# Editing an antibody against a Candidatus Binatus endonuclease domain protein

The starting design is an antibody Fv that spans a strand and neighbouring helices of its target, an endonuclease domain-containing protein from Candidatus Binatus sp.

Target sequence: MPSSESSHETARKLRRQQTAAEQILWRHLRGRRICNAKFRRQFPIGPYFTDFCSIERRVIVELDGSQHADHSGDDEVRTSYLISRGYLVLRFWNDQVLKSADAVLAGIEKVLSLDSSES

Starting design: VH: QVQLVQSGGEVKKPGASVKVSCKASGYNIAMYGTSWVRQAPGQGLEWMGWIIGHRGITKYAQKVQGRVSMTIDTHTSTANMELRSLRSDDTAVYYCAKFYLWWDGRDDQSGIDVWGQGTTVTVSS VL: DVVMTQSPLSLPVTLGQPASISCRSSQSLLDSSGYNYLSWFQQRPGQSPRRLIYKASNRDSGVPDRFSGSGSGTDFTLKISRVEAEDVGVYYCMQDLDFPYTFGGGTKVEIK

Predicted complex (target, then binder):
């Protein structure tokens, strides 16, 4: 049965925002453009596909489509799994990328510039 | 509720080492940073360093570089700080504190927010 | 290192009167995001520090609204609109823009 047009419009808007945010971020991450880190899109780690992953740097960047949604336990389970595999997980809202891409990129760069040699 | 509970106070001699533990509850310690700050008697707050993630990415203040080690055990939700080759001027209250990672923009937070109760370390001959 | 300078070092205040504490940084704490990376902490006698303000002006949860933070760039102020007996303690500013994170020297608030 067809769903309401309002429901379809909402779903289409969310997909467009996520696609736009991903495109903006990928344009800056690809080709080792930030800290010479190699990122891959939609990279699988266990049962999950990560939005952006740098394997050698052990950094994952995830984009989230909703600031006010009740998060299910699934997000926490996913994040705990990725952390258990040795990754630092960075999370941003899609609209943060859309509104403040420079701030998001500065945060990613700051993490990639961290030096853990003194452990 | 977010809480940090530290190990008890210790009296040490110069040249010894001390290990302060910090157990976190109410949040996933691997998703945030743990900062260590000390306060000598009658003095202000001095940042010692931080550790993030279960990979143990660290930064240490230059004054303690080479003498300090920080670790996280994500299974016990515990951060540890070890300070070696103790001197009398290491006498202080040592605090652990949760800090927001600036790369987690979803929280719209920054800096240190929650502190442990403190651990007094006295170094005397 | 970013140097944080607080004034005054000691601030005797009459109950019910306002108090104002200044914090100045050696370099701007305003980054390209438009945020100022400055926090204020209160340390009551014998206790650990408690965060009051983050990002210069955001009051932490559970902090009374008599506390407010303001300022931008290099000059910041913590105000207590009406000092109460429980506000006795030492107040610190801290920058978290650049490593190492650095604290001001503290301002001791006393009831006179």
């Amino acid at each position: 049965m067809p769903s309401s047009e309002s429901s379809h419009e909402t779903a289409r808007k969310l997909r467009r925002q996520q696609t736009a945010a991903e495109q903006i971020l990928w344009r800056h991450l690809r080709g080792r453009r930030i800290c010479n880190a190699k990122f891959r899109r939609q990279f699988p780690i266990g049962p999950y596909f990560t939005d952006f992953c740098s394997i050698e740097r052990r950094v994952i960047v995830e984009l989230d489509g909703s600031q006010h949604a009740d998060h299910s336990g699934d997000d926490e389970v996913r994040t705990s799994y990725l952390i258990s595999r040795g990754y630092l997980v960075l999370r941003f809202w899609n609209d943060q990328v859309l509104k403040s891409a420079d701030a998001v990129l500065a945060g990613i760069e700051k993490v990639l510039s961290l030096d853990s040699s003194e452990s | 509720q977010v809480q940090l509970v530290q190990s008890g106070g210790e009296v040490k001699k110069p040249g010894a080492s001390v290990k302060v533990s910090c157990k976190a509850s109410g949040y996933n310690i691997a998703m945030y940073g743990t900062s260590w700050v000390r306060q000598a008697p009658g003095q202000g707050l001095e940042w010692m360093g931080w550790i993030i993630g279960h990979r143990g990415i660290t930064k240490y203040a230059q004054k303690v570089q080479g003498r300090v080690s920080m670790t996280i055990d994500t299974h016990t939700s515990t951060a540890n700080m070890e300070l070696r080759s103790l001197r009398s001027d290491d006498t202080a209250v040592y605090y652990c504190a949760k800090f927001y990672l600036w790369w987690d923009g979803r929280d719209d937070q920054s800096g240190i927010d929650v502190w442990g109760q403190g651990t007094t370390v006295t170094v005397s001959s | 290192d970013v140097v944080m300078t607080q004034s005054p070092l000691s601030l005797p205040v009459t109950l019910g009167q306002p108090a104002s504490i200044s914090c100045r940084s050696s370099q701007s704490l305003l980054d390209s995001s438009g945020y100022n990376y400055l926090s204020w902490f209160q340390q009551r006698p014998g206790q650990s520090p408690r965060r009051l303000i983050y990002k210069a002006s955001n009051r932490d949860s559970g902090v009374p609204d008599r506390f407010s933070g303001s300022g931008s760039g290099t000059d910041f102020t913590l105000k207590i609109s009406r000092v109460e007996a429980e506000d006795v303690g030492v107040y610190y500013c801290m920058q978290d823009l650049d490593f190492p994170y650095t604290f001001g020297g503290g301002t001791k608030v006393e009831i006179k």

H: and L: mark the binder's heavy and light chains, each numbered sequentially, and target residues have no prefix. CDR-H3 lies along the strand, with H:W103 against L88 and L90, and H:R106 forming a salt bridge with D64. CDR-H1 meets T79, CDR-H2 reaches I83 and L114, and the light chain touches A103, K110 and L114.

All structures and changes in binding here are computed, not measured. Each variant is compared with the baseline, the best design so far.

## H:G105Y/L:S33M

How does predicted affinity change with H:G105Y/L:S33M? It rises sharply.

In CDR-L1, serine touches only A103, whereas methionine also reaches Q96, S100 and V104. In CDR-H3, glycine's backbone hydrogen bonds to R91 and Q96 give way to light contact from tyrosine. The longer, nonpolar methionine plausibly fills empty space, though neither edit is tested alone. Both enter the baseline.

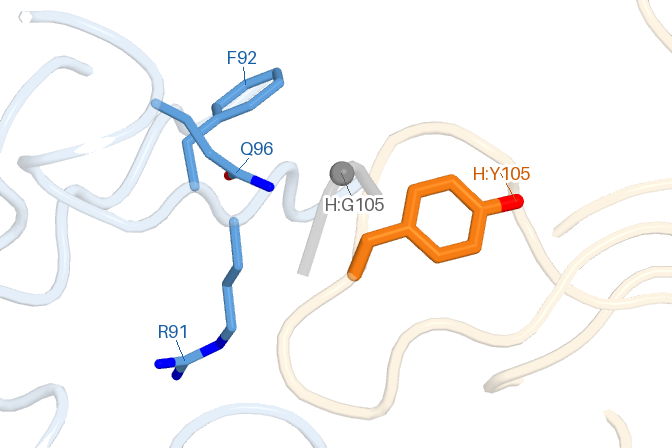
H:G105Y beside R91, F92 and Q96, with the old side chain gray, the new one orange and target residues blue. In every panel, a dashed line is a polar contact in that particular model; the text follows the consensus of the predictions, so the two can differ.

## H:D104N/H:Y105I

Does H:D104N/H:Y105I reduce predicted binding? Yes, it does.

H:D104 rests against R91, which neutral asparagine only grazes. Isoleucine gains packing with F92 and Q96, but H:W103 loses its backbone hydrogen bond to R91. Removing a negative charge beside arginine, or disturbing the backbone pairing, could explain the decline. The baseline stays.

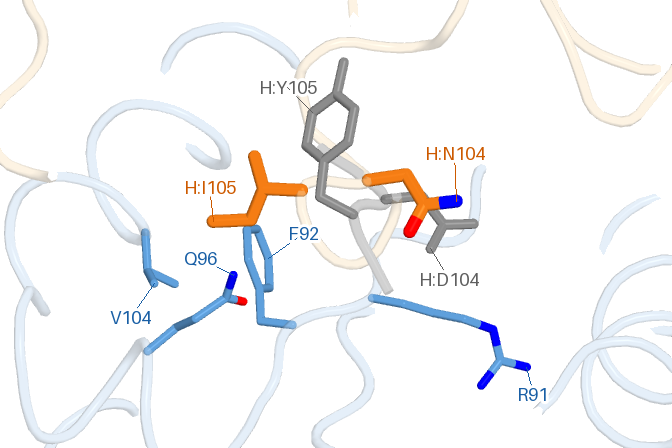
H:Y105I and H:D104N with target residues R91, F92, Q96 and V104.

## H:M31L/H:F99D

With H:M31L/H:F99D, would the modelled complex be more or less stable? More stable.

Leucine in CDR-H1 keeps methionine's contact with E76 but loses T79. Neither residue at H:99, in CDR-H3, touches the target steadily. Elsewhere, H:H54 gains a hydrogen bond to the Y87 backbone and H:R55 meets L88, so the benefit may be indirect. Both edits are kept.

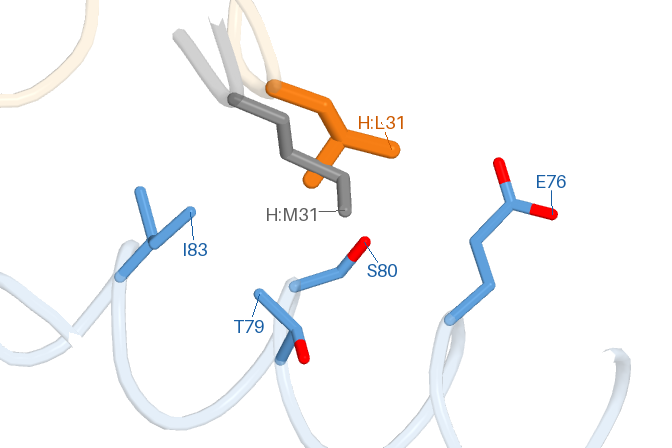
H:M31L near E76, T79, S80 and I83.

## H:A30S

What happens to predicted affinity with H:A30S? It holds about steady.

Alanine and serine both just brush I83 from CDR-H1, and the added hydroxyl appears to find no partner. The baseline keeps alanine.

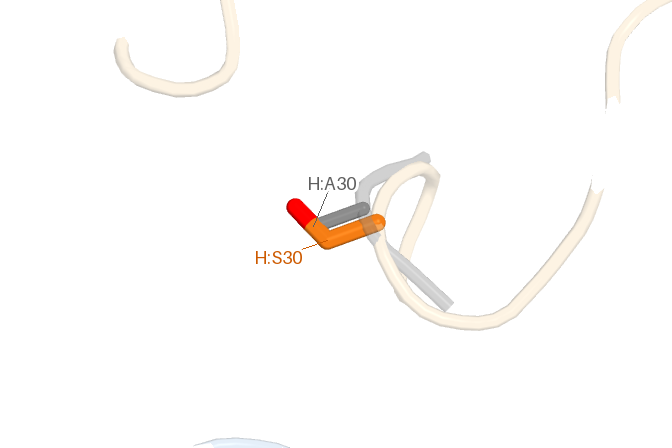
H:A30S, with no target residue close enough to draw.

## H:D104E/H:R106T/L:M33V

Does H:D104E/H:R106T/L:M33V weaken predicted binding? Yes, greatly.

The variant cannot be placed on the target with confidence, so its contacts are unknown. In the baseline, H:R106 forms salt bridges with D64 and D75, L:M33 covers F92, Q96, A103 and V104, and H:D104 meets R91. Threonine lacks arginine's charge and valine lacks methionine's reach, but their effects cannot be separated from the glutamate's. The edits are dropped.

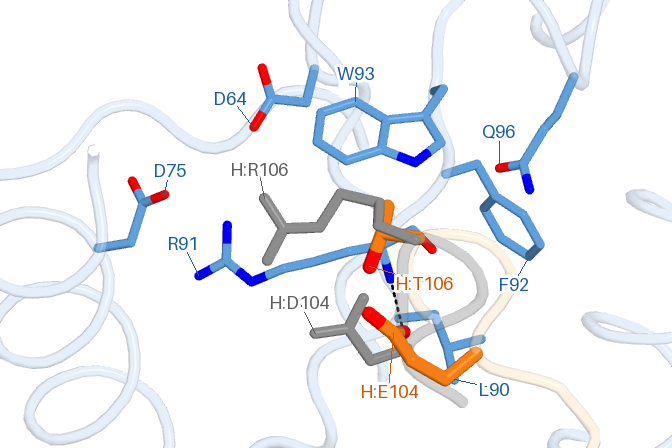
H:R106T and H:D104E with D64, D75 and the target stretch around R91.

## H:G53P/H:K59R/L:L97Q

Would H:G53P/H:K59R/L:L97Q make the predicted complex more or less stable? More stable.

In CDR-H2, lysine's hydrogen bond to S117 is replaced by arginine packing against L114. Proline, like the glycine before it, makes no lasting contact, but may stiffen the loop. Neighbouring H:H54 leaves I83 and shifts its hydrogen bond from the backbone of Y87 to that of G86. In CDR-L3, glutamine retains leucine's backbone bond to K110. The edits go forward together, with the credit unresolved.

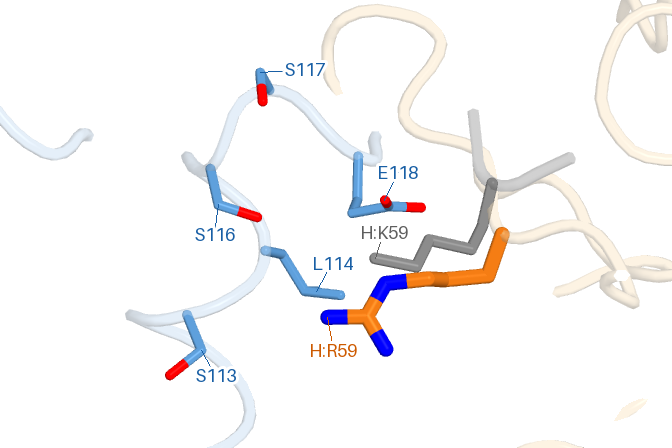
H:K59R beside S113, L114, S116, S117 and E118.

## H:Y105D/L:F99Q

How does computed affinity respond to H:Y105D/L:F99Q? It falls steeply.

No reliable binding position emerges. In the current baseline, H:Y105 lies against F92 and G107 while its backbone bonds to R91 and Q96, and L:F99 only skims K110. A short, charged aspartate probably suits the tyrosine's partly nonpolar site poorly, although the light-chain edit may contribute. Neither is kept.

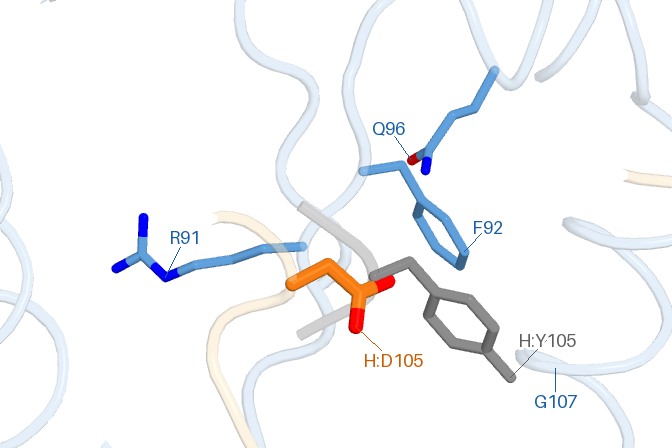
H:Y105D laid onto the earlier design's pose, near R91, F92, Q96 and G107.

## H:W102K

Does H:W102K reduce predicted binding? No, binding roughly holds.

The CDR-H3 tryptophan lies against K110, V111 and L114, whereas lysine finds no steady partner. Hydrogen bonds from H:H54 to G86 and from L:Q97 to K110 also disappear. The contacts do not explain why these losses cost so little. The baseline retains tryptophan.

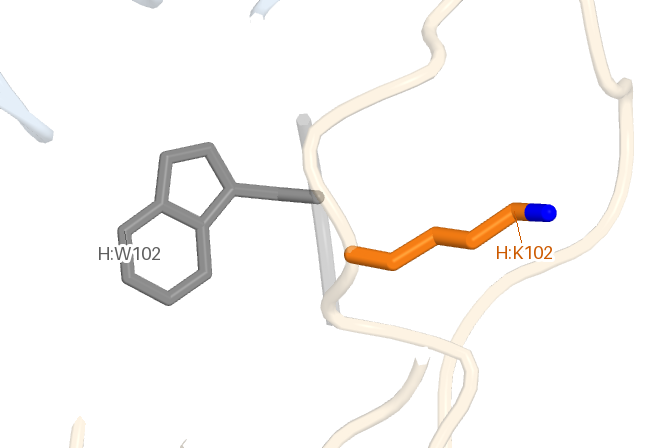
H:W102K with the old binder laid onto the new pose and no target residue near enough to draw.

## H:I52L/L:F99Y

With H:I52L/L:F99Y, is the modelled complex more or less stable? Less stable.

Isoleucine in CDR-H2 grazes L88, and leucine grazes both L88 and L114. Tyrosine in CDR-L3 touches K110 as lightly as phenylalanine does. These small differences leave the decline unexplained, and the baseline stays.

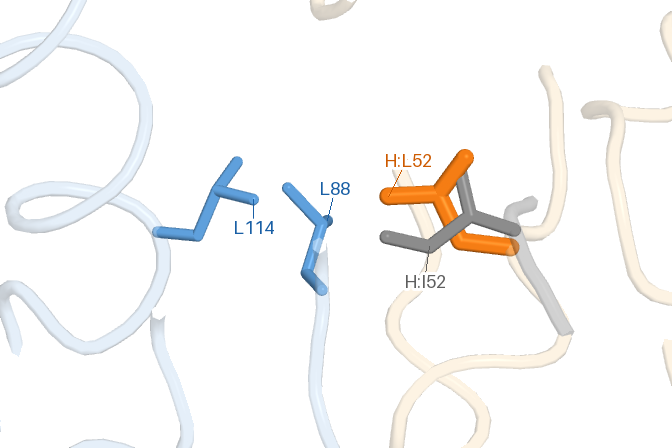
H:I52L near L88 and L114.

## H:Y105E/L:S32T

What does H:Y105E/L:S32T do to predicted affinity? It lowers it sharply.

Glutamate keeps the backbone bond to R91 and contact with F92, but loses G107 and the hydrogen bond to Q96. Adjacent H:R106 loses its F92 contact and its backbone bond to W93. In CDR-L1, L:S32 hydrogen-bonds with S100, D102 and A103, and threonine keeps none of these bonds, perhaps because its extra methyl crowds the site. Either edit could be responsible, and both are discarded.

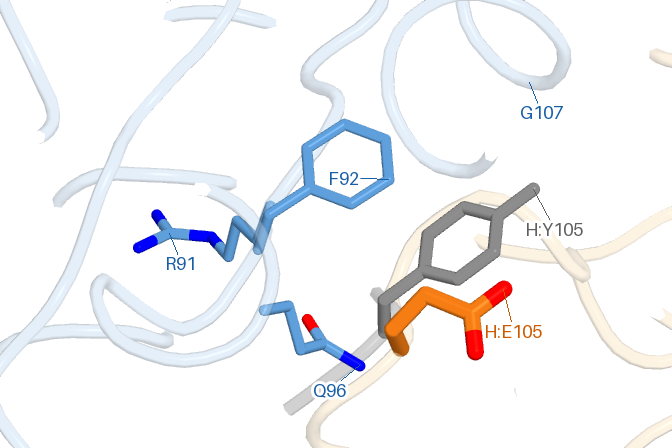
H:Y105E with R91, F92, Q96 and G107.

## H:L31Y/H:R106G

Does H:L31Y/H:R106G weaken modelled binding? Yes, by a wide margin.

Tyrosine adds a hydrogen bond to the E76 backbone and reaches I83. Glycine, however, gives up arginine's salt bridges with D64 and D75 and its packing along R91, F92 and W93, while H:Y105 loosens its hold on Q96 and G107. Losing the arginine is the likelier cause. The baseline is unchanged.

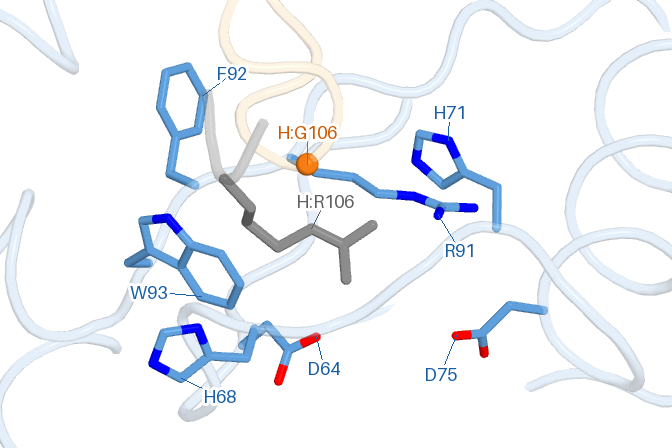
H:R106G amid D64, H68, H71, D75, R91, F92 and W93.

## H:Y105T/H:R106Y

Would H:Y105T/H:R106Y leave the predicted complex more or less stable? Much less stable.

Tyrosine at H:106 hydrogen-bonds to D64 and meets H71, R91 and W93, but cannot form salt bridges. Threonine bonds to Q96 yet loses F92 and G107, and both H:103 and H:105 lose their backbone pairing with R91. A new salt bridge between L:D98 and K110 does not compensate. Bulk and hydrogen bonding seem poor substitutes for charge at H:106, though the edits are not separated. Neither is kept.

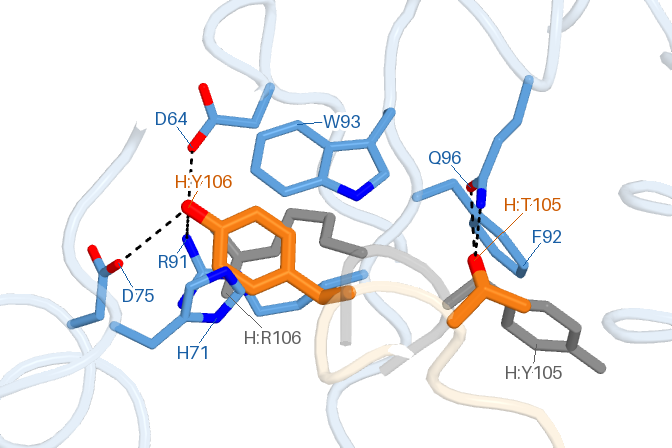
H:R106Y and H:Y105T with D64, H71, D75, R91, F92, W93 and Q96.

## H:L101P

How does predicted affinity change with H:L101P? It rises.

Neither leucine nor proline has a steady target contact, and the only gain is a hydrogen bond from H:R55 to the E56 backbone. Proline restricts backbone motion, so it may hold CDR-H3 in a shape suited to binding. The edit joins the baseline.

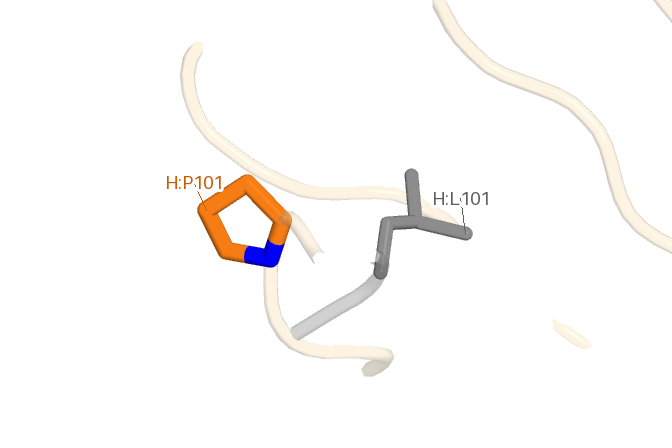
H:L101P, with no target residue within drawing range.

## H:R59K/L:M33S

Does H:R59K/L:M33S reduce computed binding? Yes, severely.

Both edits restore starting residues. H:R59 packs against L114 and bonds to its backbone, whereas lysine scarcely reaches it. Serine abandons methionine's contacts with F92, A103 and V104, and only brushes Q96 and S100. The longer side chains appear valuable, at least as a pair, and the baseline keeps them.

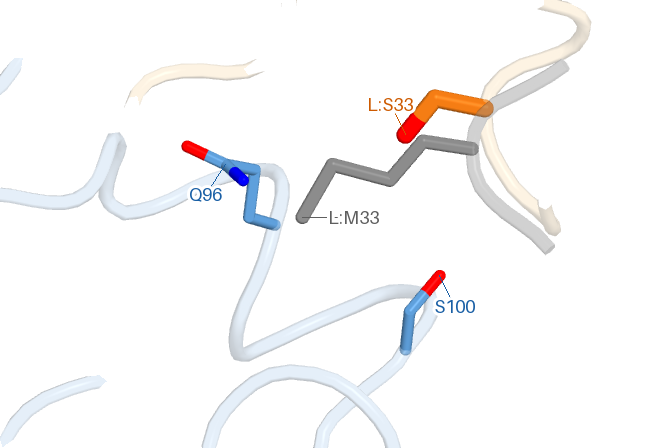
L:M33S near Q96 and S100, with the old binder laid onto the new pose.

## H:I52V/H:I57N

With H:I52V/H:I57N, would the modelled complex be more or less stable? Far less stable.

The variant's placement is too uncertain to assign contacts. In the baseline's CDR-H2, H:I57 rests on L114 and H:I52 skims L88 and L114. A polar asparagine and a smaller valine would plausibly weaken this nonpolar patch. Both edits are dropped.

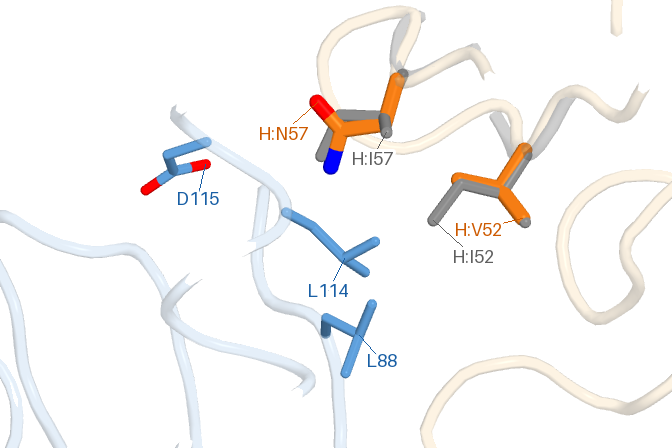
H:I57N and H:I52V laid onto the earlier design's pose, near L88, L114 and D115.

## The final design

The best design carries H:M31L/H:G53P/H:K59R/H:F99D/H:L101P/H:G105Y/L:S33M/L:L97Q. It is predicted to bind far better than the starting design, with a confidently modelled interface.

Final design: VH: QVQLVQSGGEVKKPGASVKVSCKASGYNIALYGTSWVRQAPGQGLEWMGWIIPHRGITRYAQKVQGRVSMTIDTHTSTANMELRSLRSDDTAVYYCAKDYPWWDYRDDQSGIDVWGQGTTVTVSS VL: DVVMTQSPLSLPVTLGQPASISCRSSQSLLDSMGYNYLSWFQQRPGQSPRRLIYKASNRDSGVPDRFSGSGSGTDFTLKISRVEAEDVGVYYCMQDQDFPYTFGGGTKVEIK

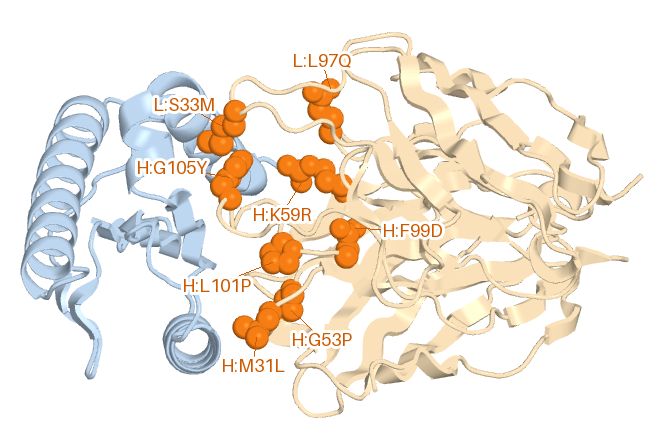
The final complex, with the target pale blue, the binder pale orange and side chains that differ from the start as orange spheres.

## What this target wants

The predictions favor a CDR-H3 whose backbone pairs with R91, with tryptophan at H:103 over L88 and L90, aspartate at H:104 beside R91, tyrosine at H:105 against F92, and arginine at H:106 reaching D64 and D75. Proline at H:101 helps without touching the target, while H:W102 appears replaceable by lysine despite its contacts.

On either side, they favor a long nonpolar side chain at L:33 over A103 and V104, a small hydrogen-bonding serine at L:32, and H:W50, H:I57 and H:R59 around L114.

They disfavor removing the positive charge at H:106, placing acidic or smaller residues at H:105, shortening L:33, and making H:57 polar. Even conservative swaps at H:52 and L:32 appear only in variants predicted to bind less well. Most of these preferences come from combined edits, so each is less certain for a single position than for the group.